# Fitting an antibody to a thioesterase, mutation by mutation

The surface this antibody Fv covers on its target, a thioesterase from Actinomycetes, brings together a helix, neighboring strands and the loops that adjoin them. It offers a mixture of charged side chains, nonpolar patches and exposed backbone. All structures and binding outcomes here come from computation, not measurement.

Target sequence: MRHIYHCPLRWSDMDAYGHVNNAIFLRYLEEARIDFFSLRGKESKQGSVVARHEIDYRRQLAHRPTPVTIELWVTEVKAASFTVSYEVKDADVIYVQASTVVVLFDFETQRPRRVTAEEREFLLKYRDDAAEEAVAA

Starting antibody: VH: EVQLVQSGAEVKKPGASVKVSCKASGYTFTSYFSHWVRQAPGQGLEWIGGIFTKTGSTIYRRKFQGRVTMTADTSTSTVYMELSSLRSEDTAVYYCARQDGDSLEYWGQGTLVTVSS VL: DVQVTQSPSSLSASVGDRVTITCRSSQSLTDPAGFNPLSWYLHKPGKAPQLLIYEASNRFSGVPDRFSGSGSGTDFTLTISSLQPEDFATYYCMQLDWLRFTFGQGTKVEIK

A model of the two together, with the target as the first chain:
């Protein structure tokens, strides 16, 4: 399934033309990831770091008082990393498509760590069913 | 200390179902994925699917989707695999295994399932 | 799905020989942290499979030093430096993609 985050648009996020600055979308994606990770419950000593982002800017997003929708889902899980994909959108309008590679990290040892069984099970719930159907074909 | 003990051999007719059990001991049952792997005569090892025993969440190899059901009973530390609509090519030894990291460290002894008319 | 292909499918060897088995994946297995979710198993008829190598290169507890694993990306190798009588078996590589395991087709090592 896809996780849904309703992202507020702040007046200070806009460029001179009244549209969300391209760099600010990285912060919106971060907010969506923080909201997503809150669903796992709290593990005080386990963390993660971002290794890579890819962002495609499809349409400009103008300021408005209502939030934009960010859909987030998991597209890949490896030994010590996973990839999330996003759509920043309204109904049928897509503003941004992106992906983020996240590496699991142990801040006490300062080393990458393996994805746990509980983390794998959590991430599995957030596969995109449409992508899974395409692989089956 | 870790042990996976499977149920005994089964003989089934085509079109029937079989349910194989795997009783775990020597570890925290709910902390691990359990998997099922089979070997048909003259064939290699084939992964069937897995289950997270804490939640009952499953993932199956696509060719078994719709014919396989995996369940876990945390009160008895037992995982089950049920395979329906049996065919002669389902004749195999079926193994349960516990996932540790990205490998299968501990295996059950195997259960022979024979499908014959 | 990620596919893995072993080579050779079988081989004949004598005690004391050096044996090399390869496993090639259809996609890179190496993650951004440098981990390789590729393992090697030994399987004898009537026995459960036994883990030999995990994470491409790490020997599992109790596995003799004659077994070694190497490789990254798409190409992985199991080496037996000096074959012993108990090593005549079928060997499998296995990869993990998501929670989906895929075995290679196996390599049968037979006595010459």
């Amino acid at each position: 399934m896809r996780h849904i985050y309703h992202c507020p648009l702040r007046w200070s996020d806009m460029d001179a033309y009244g549209h969300v600055n391209n760099a600010i979308f990285l912060r919106y994606l971060e907010e969506a990831r923080i909201d997503f990770f809150s669903l796992r419950g709290k593990e005080s000593k386990q963390g993660s770091v971002v290794a890579r982002h890819e962002i495609d800017y499809r349409r400009q997003l103008a300021h408005r008082p209502t939030p934009v929708t960010i859909e987030l889902w998991v597209t890949e899980v490896k030994a010590a990393s996973f990839t999330v994909s996003y759509e920043v959108k309204d109904a049928d309008v897509i503003y941004v498509q992106a992906s983020t590679v996240v590496v699991l990290f142990d801040f006490e040892t300062q080393r990458p760590r393996r994805v746990t069984a509980e983390e794998r099970e959590f991430l599995l719930k957030y596969r995109d069913d449409a992508a899974e159907e395409a692989v089956a074909a | 200390e870790v042990q996976l003990v499977q149920s005994g051999a089964e003989v089934k007719k085509p079109g029937a179902s079989v349910k194989v059990s795997c009783k775990a001991s020597g570890y925290t049952f709910t902390s691990y994925f359990s998997h099922w792997v089979r070997q048909a005569p003259g064939q290699g090892l084939e992964w069937i699917g897995g289950i997270f025993t804490k939640t009952g969440s499953t993932i199956y190899r696509r060719k078994f989707q719709g014919r396989v059901t995996m369940t876990a009973d945390t009160s008895t530390s037992t995982v089950y695999m049920e395979l329906s609509s049996l065919r002669s090519e389902d004749t195999a030894v079926y193994y349960c295994a516990r996932q540790d990291g990205d490998s299968l460290e501990y295996w059950g002894q195997g259960t022979l399932v024979t499908v014959s008319s | 799905d990620v596919q893995v292909t072993q080579s050779p499918s079988s081989l004949s060897a004598s005690v004391g020989d050096r044996v090399t088995i390869t496993c090639r994946s259809s996609q890179s297995l190496t993650d951004p942290a440098g981990f390789n979710p590729l393992s090697w198993y030994l399987h004898k008829p009537g026995k459960a499979p036994q883990l030999l190598i995990y994470e491409a290169s790490n020997r599992f507890s109790g596995v003799p030093d004659r077994f070694s694993g190497s490789g990254s990306g798409t190409d992985f190798t199991l080496t037996i430096s000096s074959l012993q009588p108990e090593d005549f078996a079928t060997y499998y590589c296995m990869q993990l993609d998501w929670l989906r395991f895929t075995f290679g087709q196996g390599t049968k090592v037979e006595i010459k």

Antibody residues carry a VH or VL label, and unlabeled residues belong to the target. Numbering runs sequentially along each chain, without an antibody numbering scheme. Each design is compared with its parent, the best design so far.

## Design 1: VH F33M

VH F33, in CDR-H1, rests against A117 and E121 on the target helix. Replacing it with methionine is predicted to destabilize the complex. The mutant cannot be placed reliably, so its contacts are unknown, but a flexible chain may cover the helix less well than a flat ring.

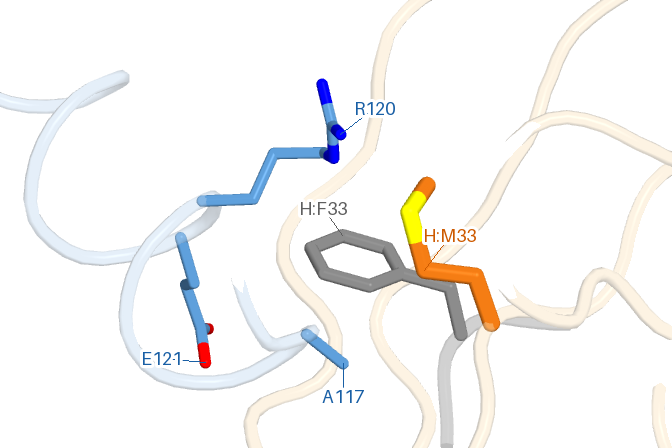
VH F33M beside A117, R120 and E121, with the old side chain in gray, the new one in orange and target residues in blue. The close-ups each come from a single predicted structure, whose polar contacts are dashed; some don't hold up in repeat predictions, and the text doesn't count them.

## Design 2: VH S31E

Glutamate replaces VH S31, which only grazes A117. Computed binding goes down, and the serine stays. No trustworthy binding geometry emerges, though repulsion from the acidic E118 and E121 is one possible cause.

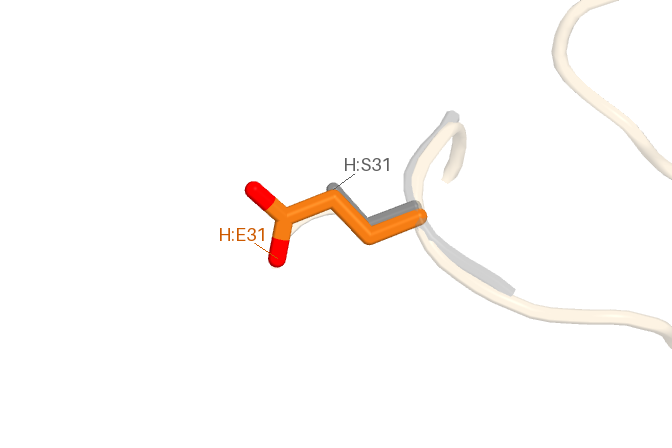
VH S31E, with no target residue near enough to be drawn.

## Design 3: VL L96V

VL L96, in CDR-L3, makes glancing contact with R120. Shortening it to valine leaves computed binding about level, so the parent stands. Valine has no consistent contact with the target, suggesting that the leucine's touch contributes little.

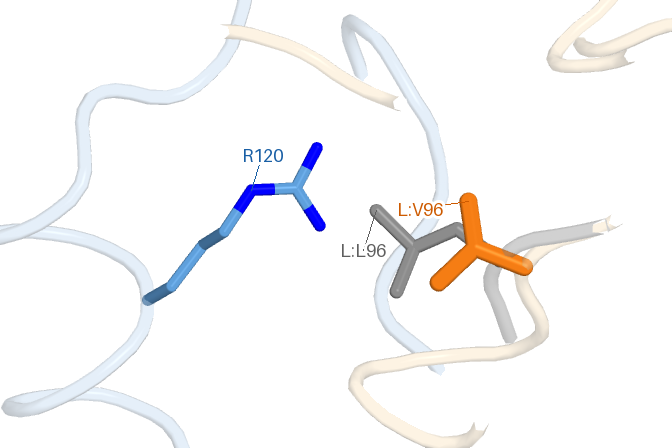
VL L96V beside R120.

## Design 4: VH F33W

Here tryptophan takes the place of VH F33 against A117 and E121. The mutation is predicted to stabilize the complex, and this design becomes the parent.

Tryptophan keeps those contacts and adds a hydrogen bond to the backbone of A117. Its ring has an NH donor that phenylalanine and methionine lack, so it probably gains by anchoring a broad aromatic face with a polar bond.

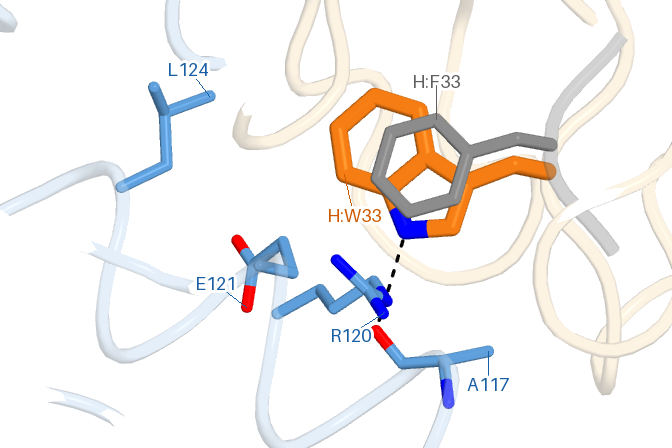
VH F33W with A117, R120, E121 and L124.

## Design 5: VH S31G

Changing VH S31 to glycine removes the side chain from a residue that brushes A117. Computed binding hardly moves, and the mutation is set aside. Glycine brushes A117 too, which suggests that the earlier glutamate suffers from added charge or bulk rather than loss of the serine hydroxyl.

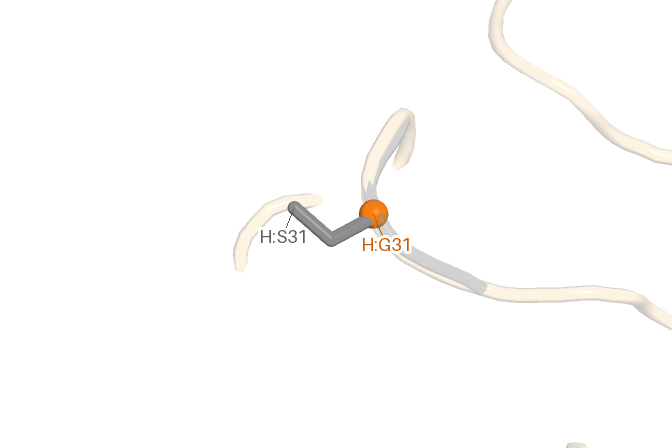
VH S31G, with no target residue within drawing distance.

## Design 6: VH W33V and VL F35I

Valine replaces VH W33, which lies against A117 and E121 and bonds to the A117 backbone. Isoleucine replaces VL F35, which contacts A79, A80 and R114. Together they send computed binding sharply down, and neither is kept.

The modelled arrangement is too uncertain to read. Trading rings for smaller, branched side chains may strip packing from both chains at once, but this pair cannot show how the loss is shared.

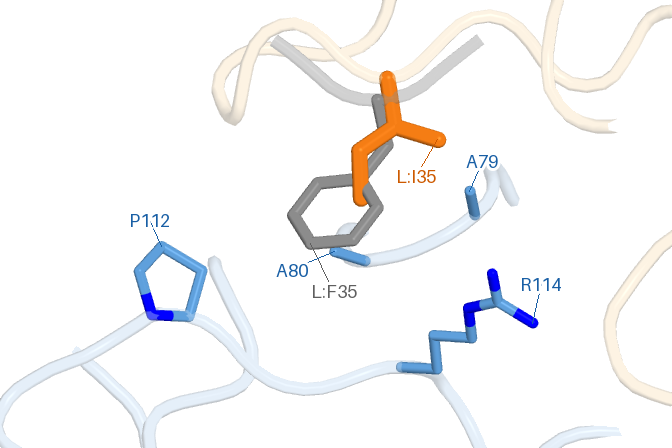
VL F35I with A79, A80, P112 and R114.

## Design 7: VH T58A and VL A33L

VH T58, just in reach of L124, becomes alanine, while VL A33, nestled against P112, becomes leucine. The pair is predicted to destabilize the complex severely, so the parent remains.

Without a dependable structure, the cause stays open. Leucine may crowd P112, or losing the threonine may unsettle CDR-H2.

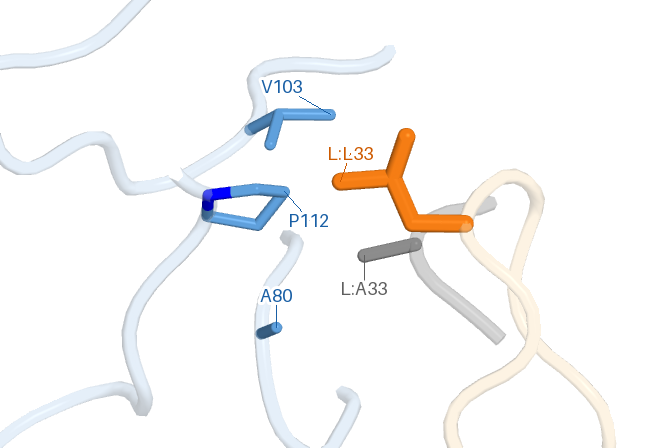
VL A33L with A80, V103 and P112.

## Design 8: VL W98N

VL W98 spreads across V74 through V77, L124 and R127. Its backbone pairs with that of V77 and also hydrogen-bonds to R120. With asparagine in its place, computed binding goes up, giving a new parent.

Asparagine lies against E76, keeps the backbone pairing and adds a side-chain hydrogen bond to the V77 backbone. Elsewhere, K78 loses its bond to the VL T30 backbone and gains a salt bridge with VL D97, while VL L99 reaches V77 and VH W33 reaches R120. A small amide seems to suit this exposed strand better than a large ring, perhaps also letting its neighbors settle closer.

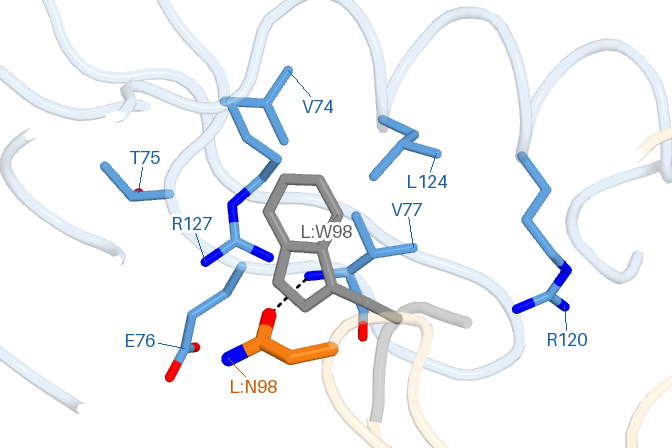
VL W98N with V74 through V77, R120, L124 and R127.

## Design 9: VH G101Y and VL L99F

Tyrosine replaces VH G101, a CDR-H3 residue that skims R114 and R120. Phenylalanine replaces VL L99, which sits against V77, R120 and L124. This combination is predicted to stabilize the complex, and both mutations carry forward.

The tyrosine leans on R114 and V115, while the phenylalanine keeps the leucine's partners and extends to L123 and R127. R120 gains a hydrogen bond with the VL N98 backbone and loses contact with VH W33. Both new rings plausibly fill unused space, though neither can be credited alone.

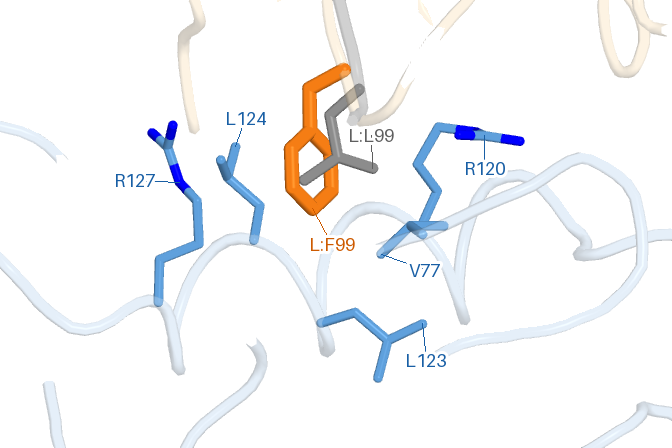
VL L99F among V77, R120, L123, L124 and R127.

## Design 10: VH F52N and VL N98L

VH F52, which covers A117, E118 and E121, becomes asparagine. VL N98, which touches E76 and hydrogen-bonds with V77 and R120, becomes leucine. Computed binding goes down steeply, and the pair is dropped.

The antibody's placement is now unreliable. Leucine's side chain cannot bond to the V77 backbone, and asparagine offers the helix less surface than phenylalanine, so either or both could be responsible.

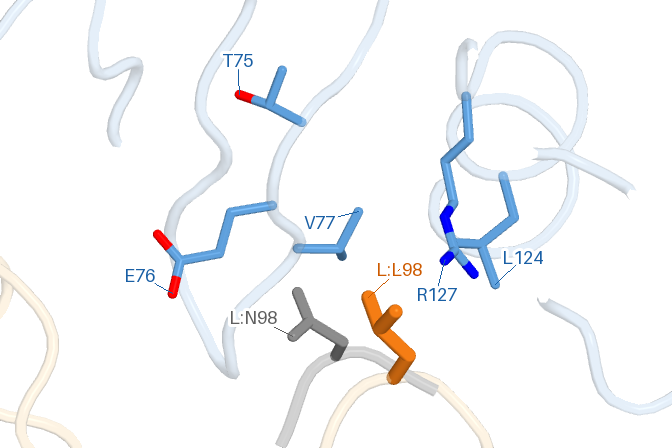
VL N98L with T75, E76, V77, L124 and R127.

## Design 11: VH S57T and VL P37S

This design puts threonine at VH S57, a hydrogen-bond partner of E121, and serine at VL P37, which rests on A79. Predicted stability is essentially unchanged, and the parent stays. Threonine preserves the bond and contact with E121, probably because it also has a hydroxyl, while the new serine only grazes A79.

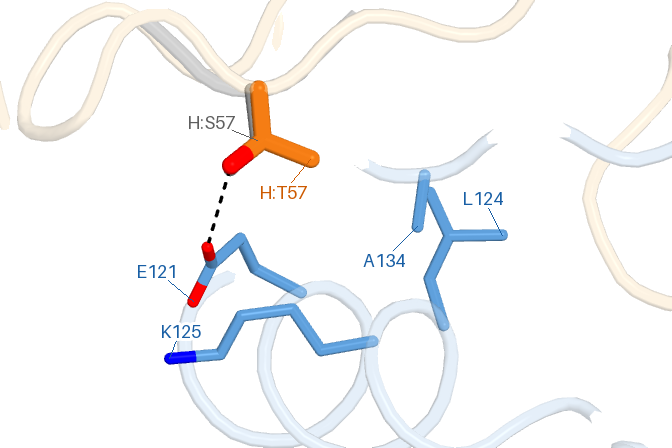
VH S57T with E121, L124, K125 and A134.

## Design 12: VL P37S

Now VL P37, against A79, changes to serine alone. Computed binding holds steady, and the proline is retained. Contact with A79 fades and VL F35 leaves P112, but VH D102 meets A79 and VH W33 meets R120. These small shifts may offset one another.

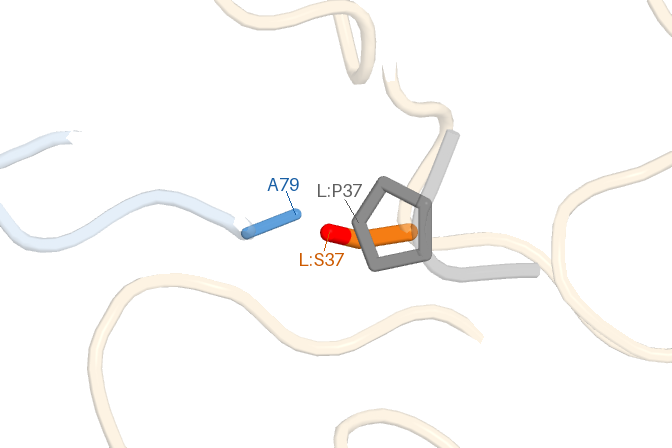
VL P37S beside A79.

## Design 13: VL P32V and VL F35I

In CDR-L1, valine replaces VL P32, which touches S81, and isoleucine replaces VL F35, which spans A79, A80, P112 and R114. The complex is predicted to be about as stable as before, so neither is adopted.

Valine reaches A51 and V101, isoleucine keeps only A79, and VL P37 loses its contact with A79. The valine may compensate, or the ring may be dispensable. This hints, without proof, that VH W33V is the more damaging mutation in design 6.

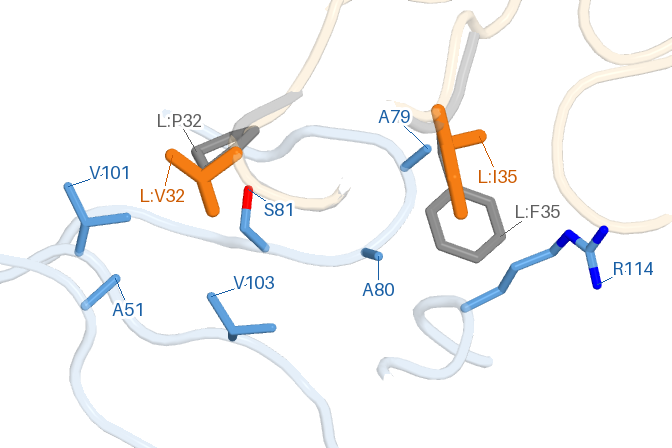
VL P32V and VL F35I with A51, A79, A80, S81, V101, V103 and R114.

## Design 14: VH S57T and VL R100T

Threonine replaces both VH S57, bonded to E121, and VL R100, which forms a salt bridge with E132 but sits near the positive R127. There is no clear change in computed binding, and the parent continues.

VH T57 maintains the E121 bond, VL T100 lightly touches E133 and A134, and VH W47 gains contact with A134. Removing the arginine sacrifices an attraction and relieves a repulsion, which may roughly cancel.

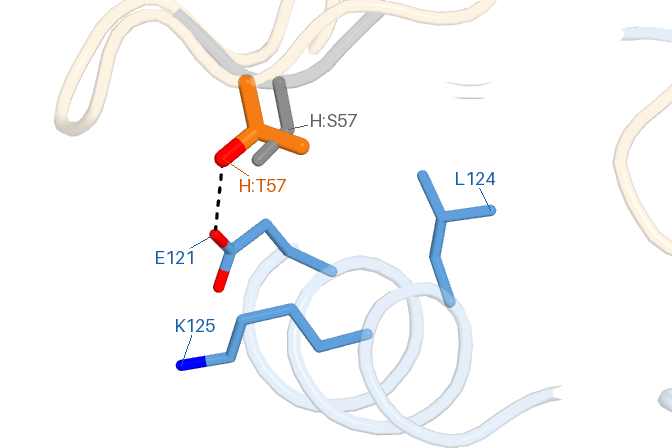
VH S57T with E121, L124 and K125.

## Design 15: VL R100T

VL R100, near R127 and paired with E132, now becomes threonine on its own. Computed binding stays much the same, and the arginine is kept. Threonine again skims E133 and A134, while VH W33 picks up R120. The result fits the idea that the arginine's charge brings little net benefit.

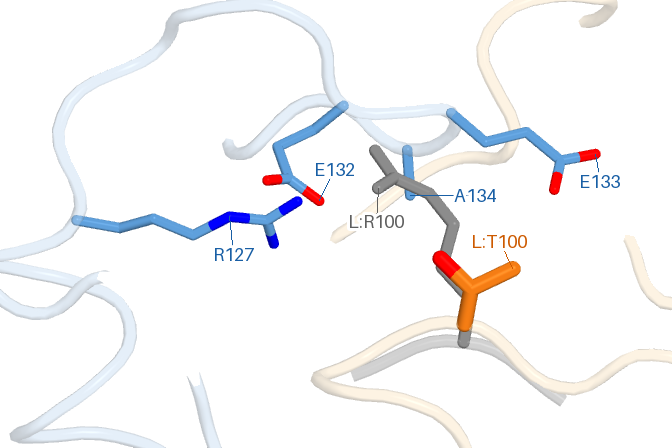
VL R100T with R127, E132, E133 and A134.

## The resulting antibody

The best overall is design 9, carrying VH F33W, VH G101Y, VL W98N and VL L99F. Its computed binding is far above that of the starting antibody, and its interface is predicted with confidence.

Final antibody: VH: EVQLVQSGAEVKKPGASVKVSCKASGYTFTSYWSHWVRQAPGQGLEWIGGIFTKTGSTIYRRKFQGRVTMTADTSTSTVYMELSSLRSEDTAVYYCARQDYDSLEYWGQGTLVTVSS VL: DVQVTQSPSSLSASVGDRVTITCRSSQSLTDPAGFNPLSWYLHKPGKAPQLLIYEASNRFSGVPDRFSGSGSGTDFTLTISSLQPEDFATYYCMQLDNFRFTFGQGTKVEIK

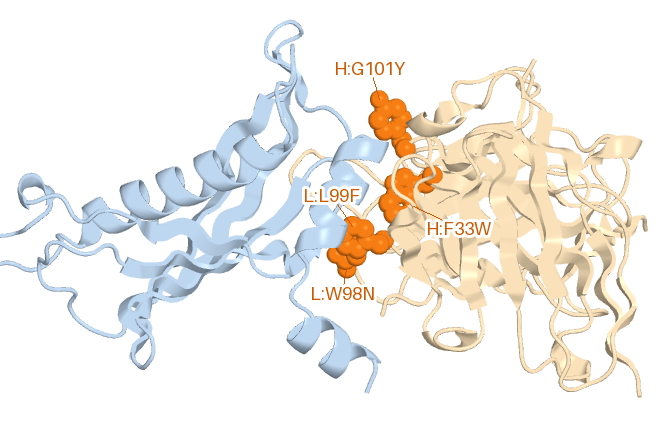
The whole final complex, with the target in pale blue, the antibody in pale orange and mutated side chains as orange spheres.

## What this target wants from a binder

On the helix, the predictions favor tryptophan at VH 33, covering A117 and E121 while bonding to the backbone. Around it, VH F52 supplies aromatic packing, VH K54 pairs with E118, and hydroxyls at VH 55 and VH 57 bond to E121.

At the strand, they favor asparagine at VL 98, whose amide can engage the V77 backbone. Aromatic rings at VL 99 and VH 101 are favored as a pair, one on the patch around V77, L123 and L124, the other against R114 and V115.

The predictions tolerate the mutations tried at VH 57, VL 37, VL 96 and VL 100 without rewarding them. They argue against methionine at VH 33 and glutamate at VH 31. With the caveat that each was tested only in a pair, they also discourage valine at VH 33, asparagine at VH 52, alanine at VH 58 and leucine at VL 33 or VL 98.